Engineer: We have a nanobody designed against a bacterial metal-binding protein.

The target sequence is: MDTSNPNGRSDDGKLPTVDPVSSDQPEIHGHEVMRMMVESGQAYDADSLQTAVIERFGVTARFCTCSASGMTAAELVVFLDQRGKLTPTDGGFTTTPDKICDH

The starting nanobody is: QVQLQESGGGLVQSGGSLRLSCAASRNISSLISMGWYRQAPGNQRELVASILSSGLIHYVDSVKGRFTISRDIAENTVYLQMNSLNPEDTAVYYCKGARLLPDGSETYWGKGTQVTVSS

Predicted structure:
Amino acid sequence: MDTSNPNGRSDDGKLPTVDPVSSDQPEIHGHEVMRMMVESGQAYDADSLQTAVIERFGVTARFCTCSASGMTAAELVVFLDQRGKLTPTDGGFTTTPDKICDH
Amino acid sequence: QVQLQESGGGLVQSGGSLRLSCAASRNISSLISMGWYRQAPGNQRELVASILSSGLIHYVDSVKGRFTISRDIAENTVYLQMNSLNPEDTAVYYCKGARLLPDGSETYWGKGTQVTVSS
């Protein structure tokens, strides 16, 4: 769609990341995103991970972990990084299966 | 929008050292990653070193033990200390930063700074 978020509803201003709590859709656990990364076998950068998460789970998806909820995809990625779940590599960053089990 | 400006490049003899700086116009702690890339004539731009917001660091094999990436969050600056330089390190060095947005990401590049290592 667009790589920049101009004002308006054509791209990234059309739906703020804050949704009403009236949604009944279950949140997706961050382990699912890590599992996606492991299954793909590829290294990600910020753009490609966001694209992959949106394609797999939808742009309106919200994410949770044991200690956090209500996160956008971007917030989840930052959360995972802060918990040491992302490993930098030559091609970007990855995760590993043992980090999924390392609650 | 983040603006990145490199400095510290120059001419140095083999075995010498240089310290590159990358000053950012905004708080670098809001960036998921920052790093240094280089491009020699006739080559593609390649990663040299990166640092994630967590503080985790990666170096490519050719610079391990000689180069050190670091950051000063209060000064919004990322550094690359380059020791034991050899002519193969000659390149334009670029600072890169990335920020996550709700629907994607933004990538920022500096203008580059020339490093020339003479034998």
């Amino acid at each position: 769609m667009d790589t920049s978020n101009p004002n308006g509803r054509s791209d990234d201003g059309k739906l703020p990341t804050v949704d009403p709590v009236s949604s009944d859709q279950p949140e997706i656990h961050g382990h699912e995103v890590m599992r996606m990364m492991v299954e793909s076998g590829q290294a990600y950068d910020a753009d490609s991970l966001q694209t992959a998460v949106i394609e797999r789970f939808g742009v309106t998806a919200r994410f949770c972990t044991c200690s956090a909820s209500g996160m956008t995809a971007a917030e989840l990625v930052v959360f995972l990084d802060q918990r040491g779940k992302l490993t930098p590599t030559d091609g970007g960053f990855t995760t590993t299966p043992d980090k999924i089990c390392d609650h | 929008q983040v603006q990145l400006q490199e400095s510290g490049g120059g001419l140095v003899q083999s075995g010498g050292s240089l310290r590159l700086s990358c000053a950012a116009s905004r708080n670098i702690s809001s960036l998921i990653s920052m790093g240094w890339y280089r491009q020699a004539p006739g080559n593609q731009r390649e990663l040299v070193a990166s640092i994630l917001s967590s503080g985790l660091i990666h170096y490519v094999d050719s610079v391990k033990g000689r180069f050190t990436i670091s950051r000063d969050i209060a000064e919004n600056t990322v550094y690359l200390q380059m020791n034991s330089l050899n002519p193969e390190d000659t390149a334009v060095y670029y600072c890169k930063g990335a920020r996550l947005l709700p629907d994607g990401s933004e990538t920022y590049w500096g203008k580059g700074t020339q490093v020339t290592v003479s034998s």

How does it sit on the target?

Analyst: All structures and binding changes here are computed predictions rather than measurements. Numbering is sequential along each chain, with no antibody scheme.

In CDR2, Ser53 and Ser54 hydrogen-bond to the target's helical Asp81, while Leu52, Leu56 and His58 lie against the target loop from Leu86 to Phe93. In CDR3, Leu100 nestles among target Ala46, Gln50, Ala74 and Val77. The backbones of binder Leu101 and Gly104 bond to that Gln50, and Ser105 bonds to target Asp47. Ile32 of CDR1 rests on target Val78 and Asp81.

Engineer: The first step is L100S. What happens?

Analyst: Predicted binding is reduced. Leucine covers a largely nonpolar patch on the target's helices, and the serine variant has no reliable placement. A small polar side chain probably leaves that patch unfilled.

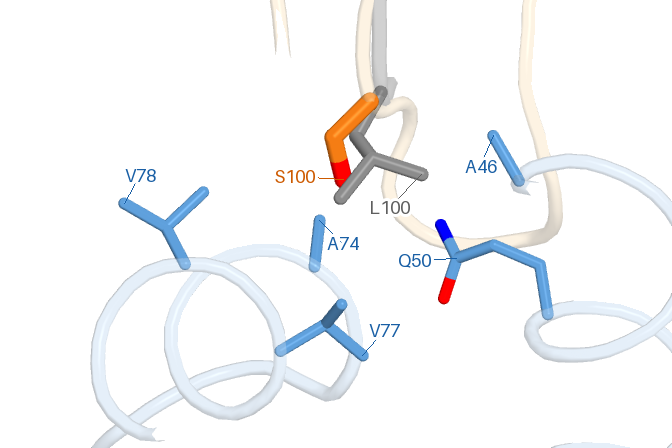
L100S is shown near target Ala46, Gln50, Ala74 and Val77, with the old side chain gray, the new one orange and target residues blue. Only one of the repeated predictions is pictured each time, with dashes for its possible hydrogen bonds; the discussion ignores those that don't recur across predictions.

Engineer: What about S54D with L101I?

Analyst: The pair underperforms in silico, and its binding mode is uncertain. Aspartate would put a negative charge beside target Asp81, where serine offers a hydrogen bond. Isoleucine might also disturb the backbone bond to target Gln50, so neither substitution can take the blame alone.

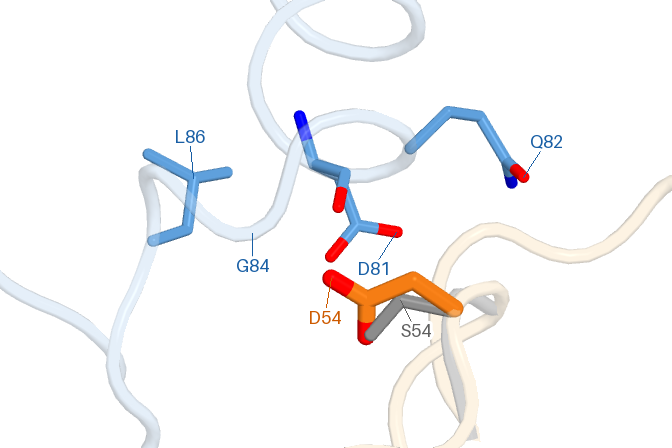
S54D is overlaid on the earlier pose near target Asp81 and Gln82.

Engineer: And L52I, in CDR2?

Analyst: This is expected to be a weaker binder. Leucine fits against target Asp81, Leu86, Pro88 and Phe93, whereas the variant cannot be placed with confidence. Isoleucine is similarly hydrophobic but branches nearer the backbone, which suggests shape matters here.

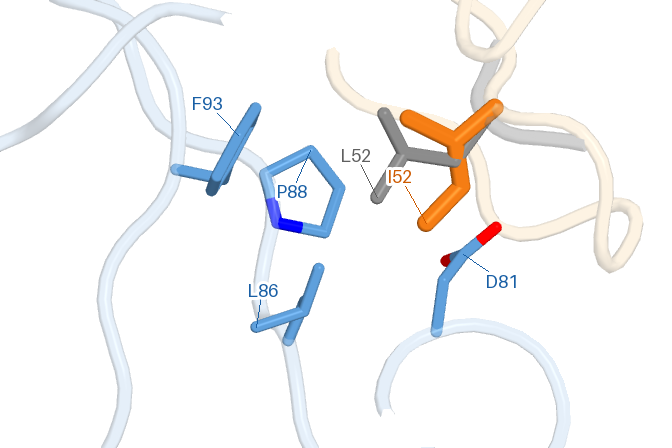
L52I appears beside target Asp81, Leu86, Pro88 and Phe93.

Engineer: How do D103Y and S105V fare together in CDR3?

Analyst: The predicted effect is negative. Binder Asp103 only grazes target Gln50, but Ser105 bonds to both the side chain and backbone of target Asp47. Losing that hydroxyl is a plausible cost, though the new contacts are unresolved and tyrosine may contribute.

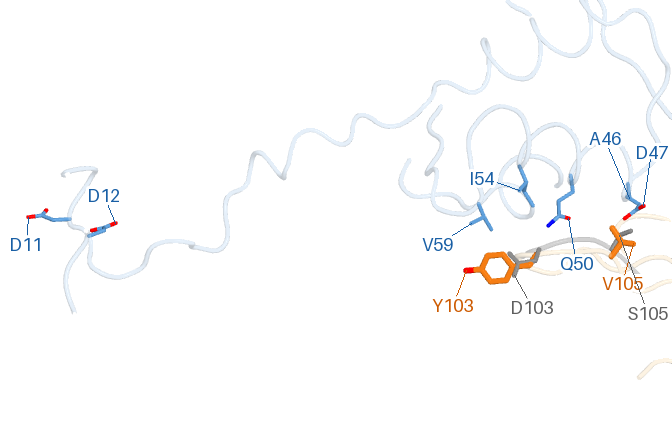
S105V and D103Y are drawn with target Ala46, Asp47, Gln50, Ile54 and Val59.

Engineer: What does G104A do, between those positions?

Analyst: Predicted binding is essentially unchanged. Glycine's backbone bond to target Gln50 gives way to a marginal contact, so that bond seems dispensable here and a methyl group tolerable. The starting design remains the current lead.

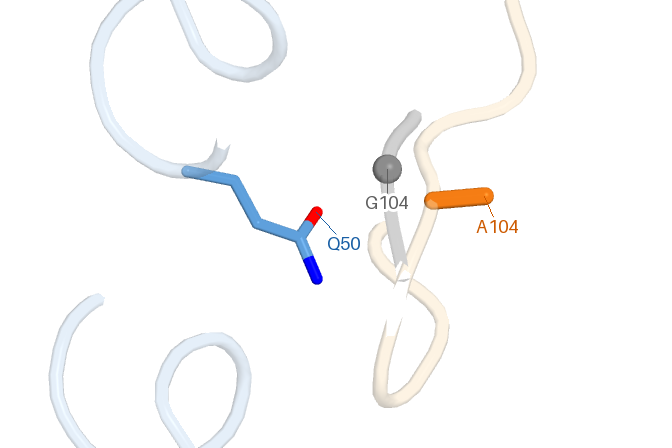
G104A is shown beside target Gln50.

Engineer: And S105D?

Analyst: It is expected to reduce affinity. The hydroxyl that bonds to target Asp47 becomes a carboxylate, and no dependable pose emerges. Repulsion between the two acids is a likely reason.

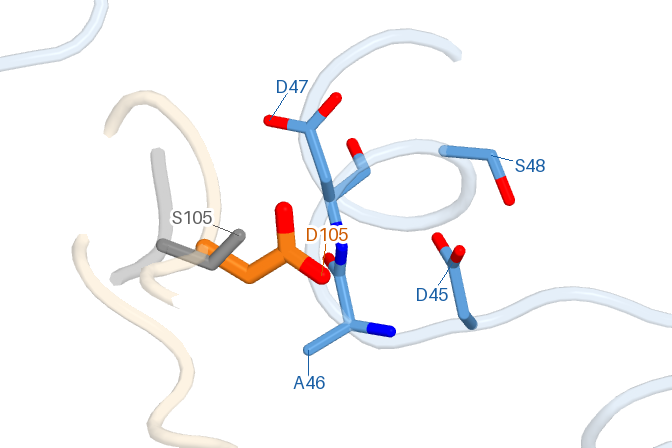
S105D is overlaid near target Asp45, Ala46, Asp47 and Ser48.

Engineer: Back in CDR2, what about L52K?

Analyst: It underperforms in silico. Lysine could in principle pair with target Asp81, but the variant finds no clear docking. As with isoleucine, leucine's fit against target Leu86, Pro88 and Phe93 seems hard to replace.

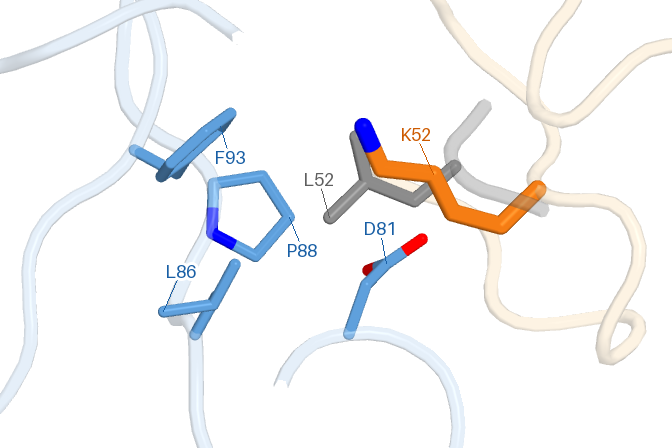
L52K is drawn with target Asp81, Leu86, Pro88 and Phe93.

Engineer: The next step combines S53L in CDR2 with T107S in CDR3.

Analyst: Predicted binding is improved, and both enter the current lead. Binder Ser53 bonds to target Asp81 and Gln82, which leucine only brushes. Position 107 goes from no steady contact to a faint one with target Asp47.

Elsewhere, binder Ile32 trades target Asp81 for Ala46, binder Leu56 takes over target Leu86 from Leu52, and binder His58 reaches target Gly92. This repacking may explain the gain, but neither substitution is isolated.

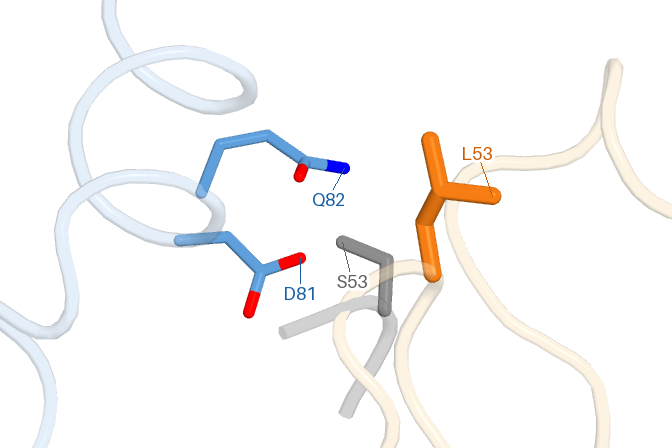
S53L appears next to target Asp81 and Gln82.

Engineer: What comes of P102L, in CDR3?

Analyst: It is expected to be a much stronger binder, and becomes the current lead. Proline skims target Gln50, Ile54, Val59 and Thr72, while leucine settles against Thr72. Binder Leu100 also gains contact with target Asp47. Longer nonpolar reach and a freer backbone may both help.

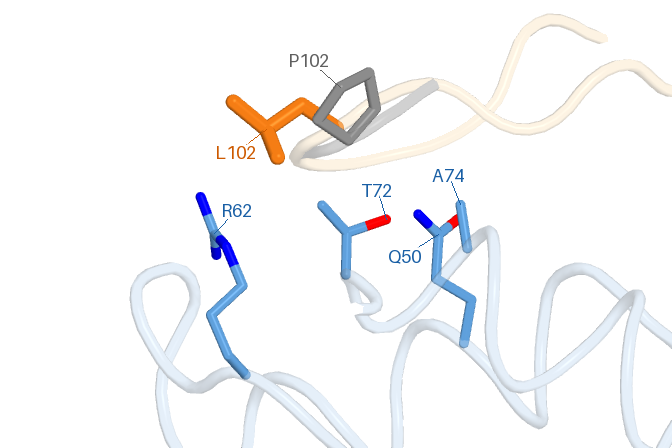
P102L is shown with target Gln50, Arg62, Thr72 and Ala74.

Engineer: How about S33W in CDR1, with D103Y?

Analyst: Predicted binding is sharply reduced. Tryptophan grazes target Gly92, where serine has no steady contact, and tyrosine firms up a light contact with target Val59. However, the pose shifts, and binder Leu56 loses target Leu86 and Phe93. The bulk of either newcomer may displace better packing.

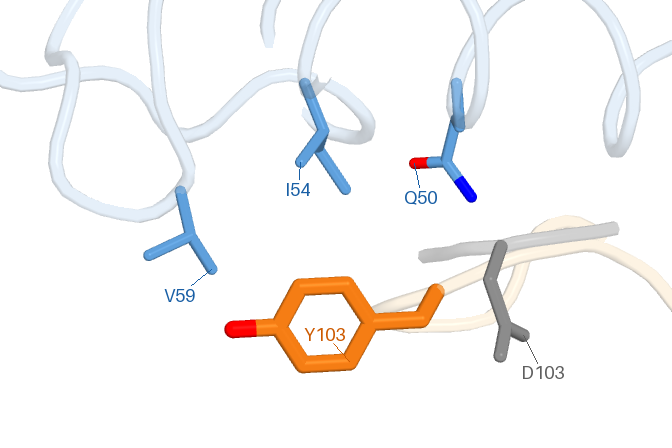
D103Y is drawn in the new pose with target Gln50, Ile54 and Val59.

Engineer: And S54I with Y59L, both in CDR2?

Analyst: The predicted effect is strongly negative, with no trustworthy pose. Isoleucine cannot reproduce serine's side-chain bond to target Asp81, while binder Tyr59 only skirts target Thr89 to Gly91. That points toward position 54 without proving it.

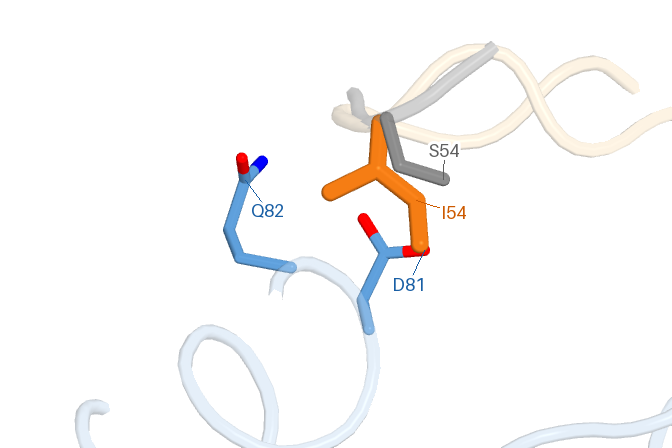
S54I is overlaid beside target Asp81 and Gln82.

Engineer: What does L101G do in CDR3?

Analyst: It is expected to reduce affinity greatly, and the variant's placement is uncertain. Leucine bonds to target Gln50 through its backbone, which glycine retains, so the contacts don't explain this. Glycine may make the loop too flexible.

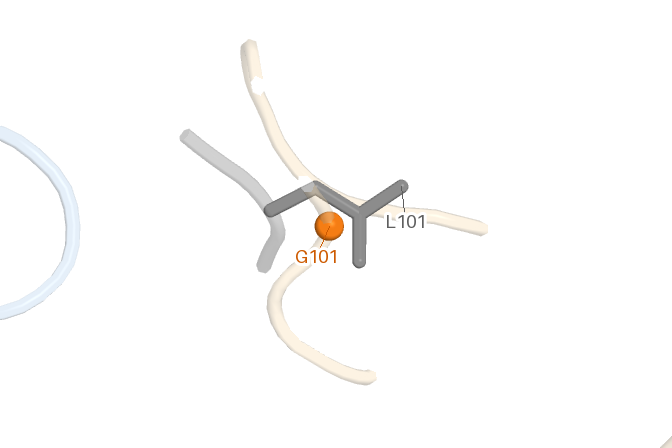
L101G is shown with no target residue close enough to draw.

Engineer: What if L52I is made on the current lead?

Analyst: It underperforms by a wide margin in silico. Leucine now rests on target Asp81 and Phe93, and isoleucine again yields no convincing pose. The apparent shape preference survives the repacking.

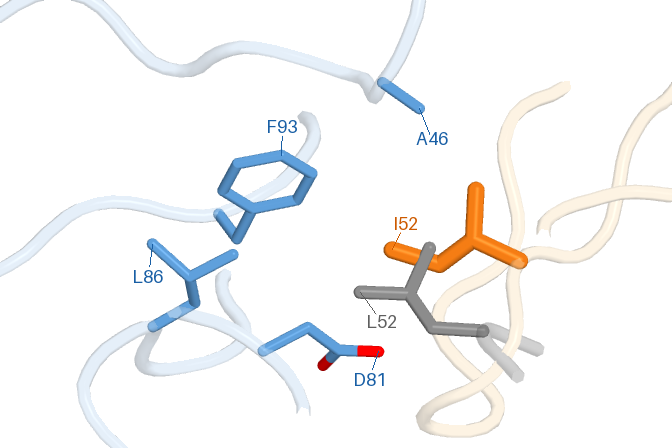
L52I appears with target Ala46, Asp81, Leu86 and Phe93.

Engineer: And G104N, in CDR3?

Analyst: This is expected to be a far weaker binder. Glycine's backbone bonds to target Gln50, while asparagine's contacts cannot be assigned. Since alanine is tolerated in the starting design, the trouble may be the larger polar side chain, or a less forgiving loop in this lead.

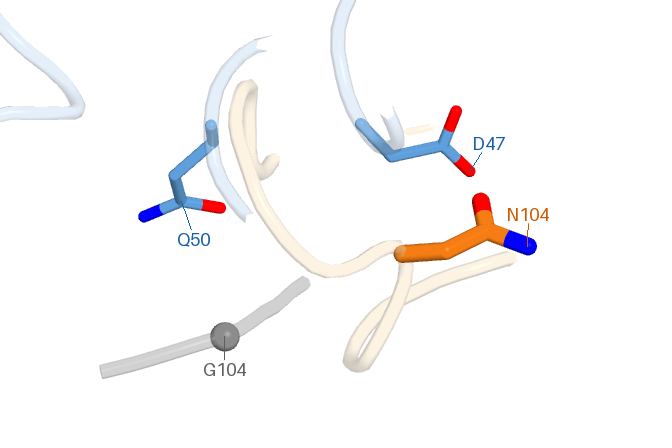
G104N is overlaid near target Asp47 and Gln50.

Engineer: How does L56A fare in CDR2?

Analyst: Predicted binding is greatly reduced. Leucine spans target Leu86, Pro88 and Phe93, but alanine reaches only Pro88. Binder His58 also loses a bond to the backbone of target Gly92. Despite some new contacts elsewhere, this hydrophobic patch seems to need the larger side chain.

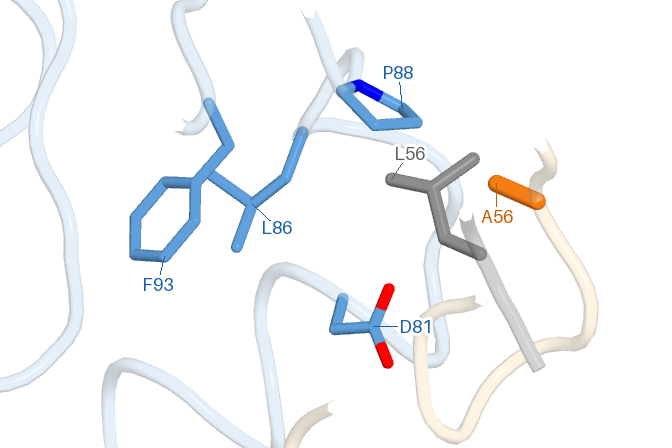
L56A is drawn with target Asp81, Leu86, Pro88 and Phe93.

Engineer: What about A98S, near the start of CDR3?

Analyst: It is expected to enhance affinity, and joins the current lead. Neither residue has a steady target contact, so the effect is presumably indirect, perhaps through loop shape. Binder Leu102 gains a backbone bond to target Gln50, and binder Leu53 and Asp103 settle on target Gln82 and Val59, respectively. Contacts between binder Asp61 and target Asp90 are lost, as is that between binder Leu100 and target Asp47.

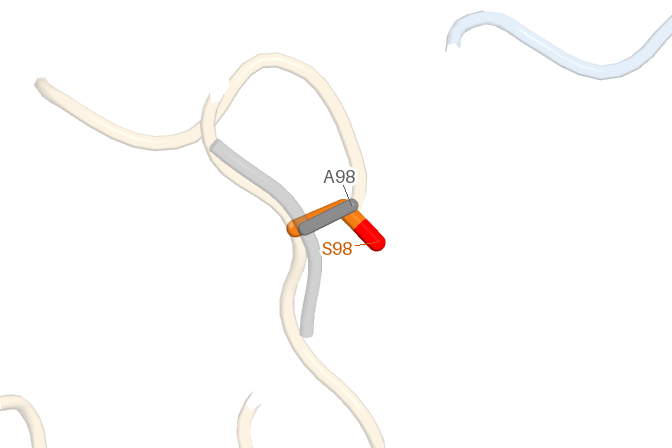
A98S is shown with no target residue within drawing range.

Engineer: And L100K?

Analyst: The predicted effect is heavily negative. Leucine lies against target Gln50, Ala74 and Val77, and the lysine variant has no credible placement. Together with the serine result, this suggests the patch favors a nonpolar partner.

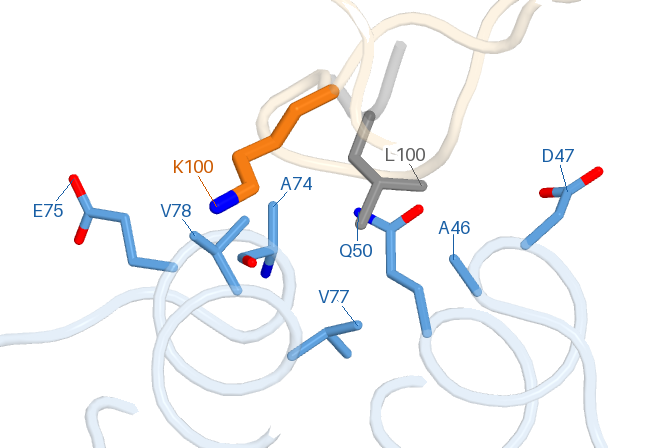
L100K is overlaid near target Gln50, Ala74, Glu75 and Val77.

Engineer: What happens with I32Y in CDR1, plus L102P?

Analyst: The pair falls far short of the current lead in silico. Tyrosine keeps isoleucine's contacts with target Ala46 and Val78, adds Val77 and bonds to Asp81. Proline, though, gives up the bond to target Gln50 and the packing on Thr72, and binder Leu52 and Leu53 lose contacts with target Asp81. The earlier P102L result makes proline the likelier cause, although tyrosine's own effect is unknown.

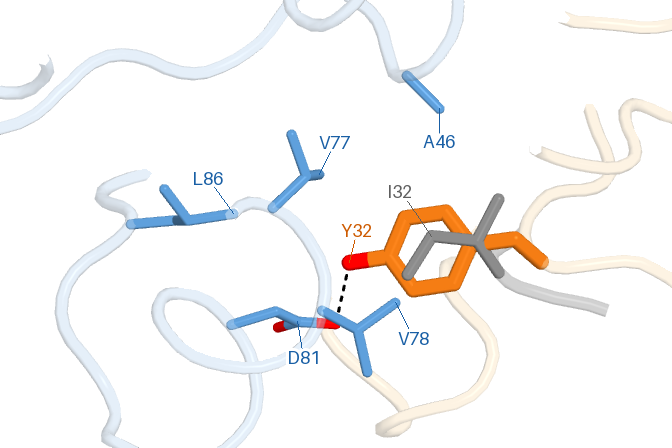
I32Y appears with target Ala46, Val77, Val78 and Asp81.

Engineer: Which design is best overall?

Analyst: The one carrying S53L, A98S, P102L and T107S. It has a confidently modelled interface and is expected to be a much stronger binder than the start.

Its sequence is: QVQLQESGGGLVQSGGSLRLSCAASRNISSLISMGWYRQAPGNQRELVASILLSGLIHYVDSVKGRFTISRDIAENTVYLQMNSLNPEDTAVYYCKGSRLLLDGSESYWGKGTQVTVSS

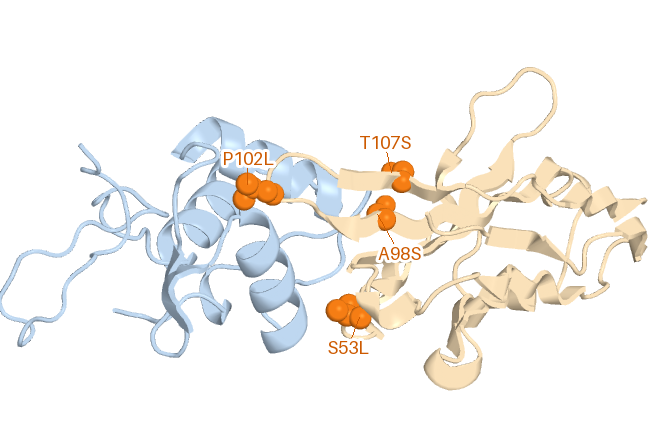
The final complex shows the target in pale blue and the binder in pale orange, with side chains that differ from the start as orange spheres.

Engineer: So what does this target want from a binder?

Analyst: The predictions favor leucines at binder positions 52 and 56 against the loop around target Phe93, at 100 against target Ala74 and Val77, and at 102 against target Thr72. They favor small hydrogen-bond donors facing the target's acids, with Ser54 at target Asp81 and Ser105 at target Asp47. They also favor a CDR3 backbone that bonds to target Gln50, apparently supported by binder Ser98, Leu101 and a small residue at 104. Binder Leu53 and Ser107 are supported only as a pair.

They disfavor acids facing those aspartates, polar or shortened replacements for the packing leucines, isoleucine at 52 and proline at 102. Added bulk that gains local contacts while neighboring ones slip away is also predicted to be a poor trade.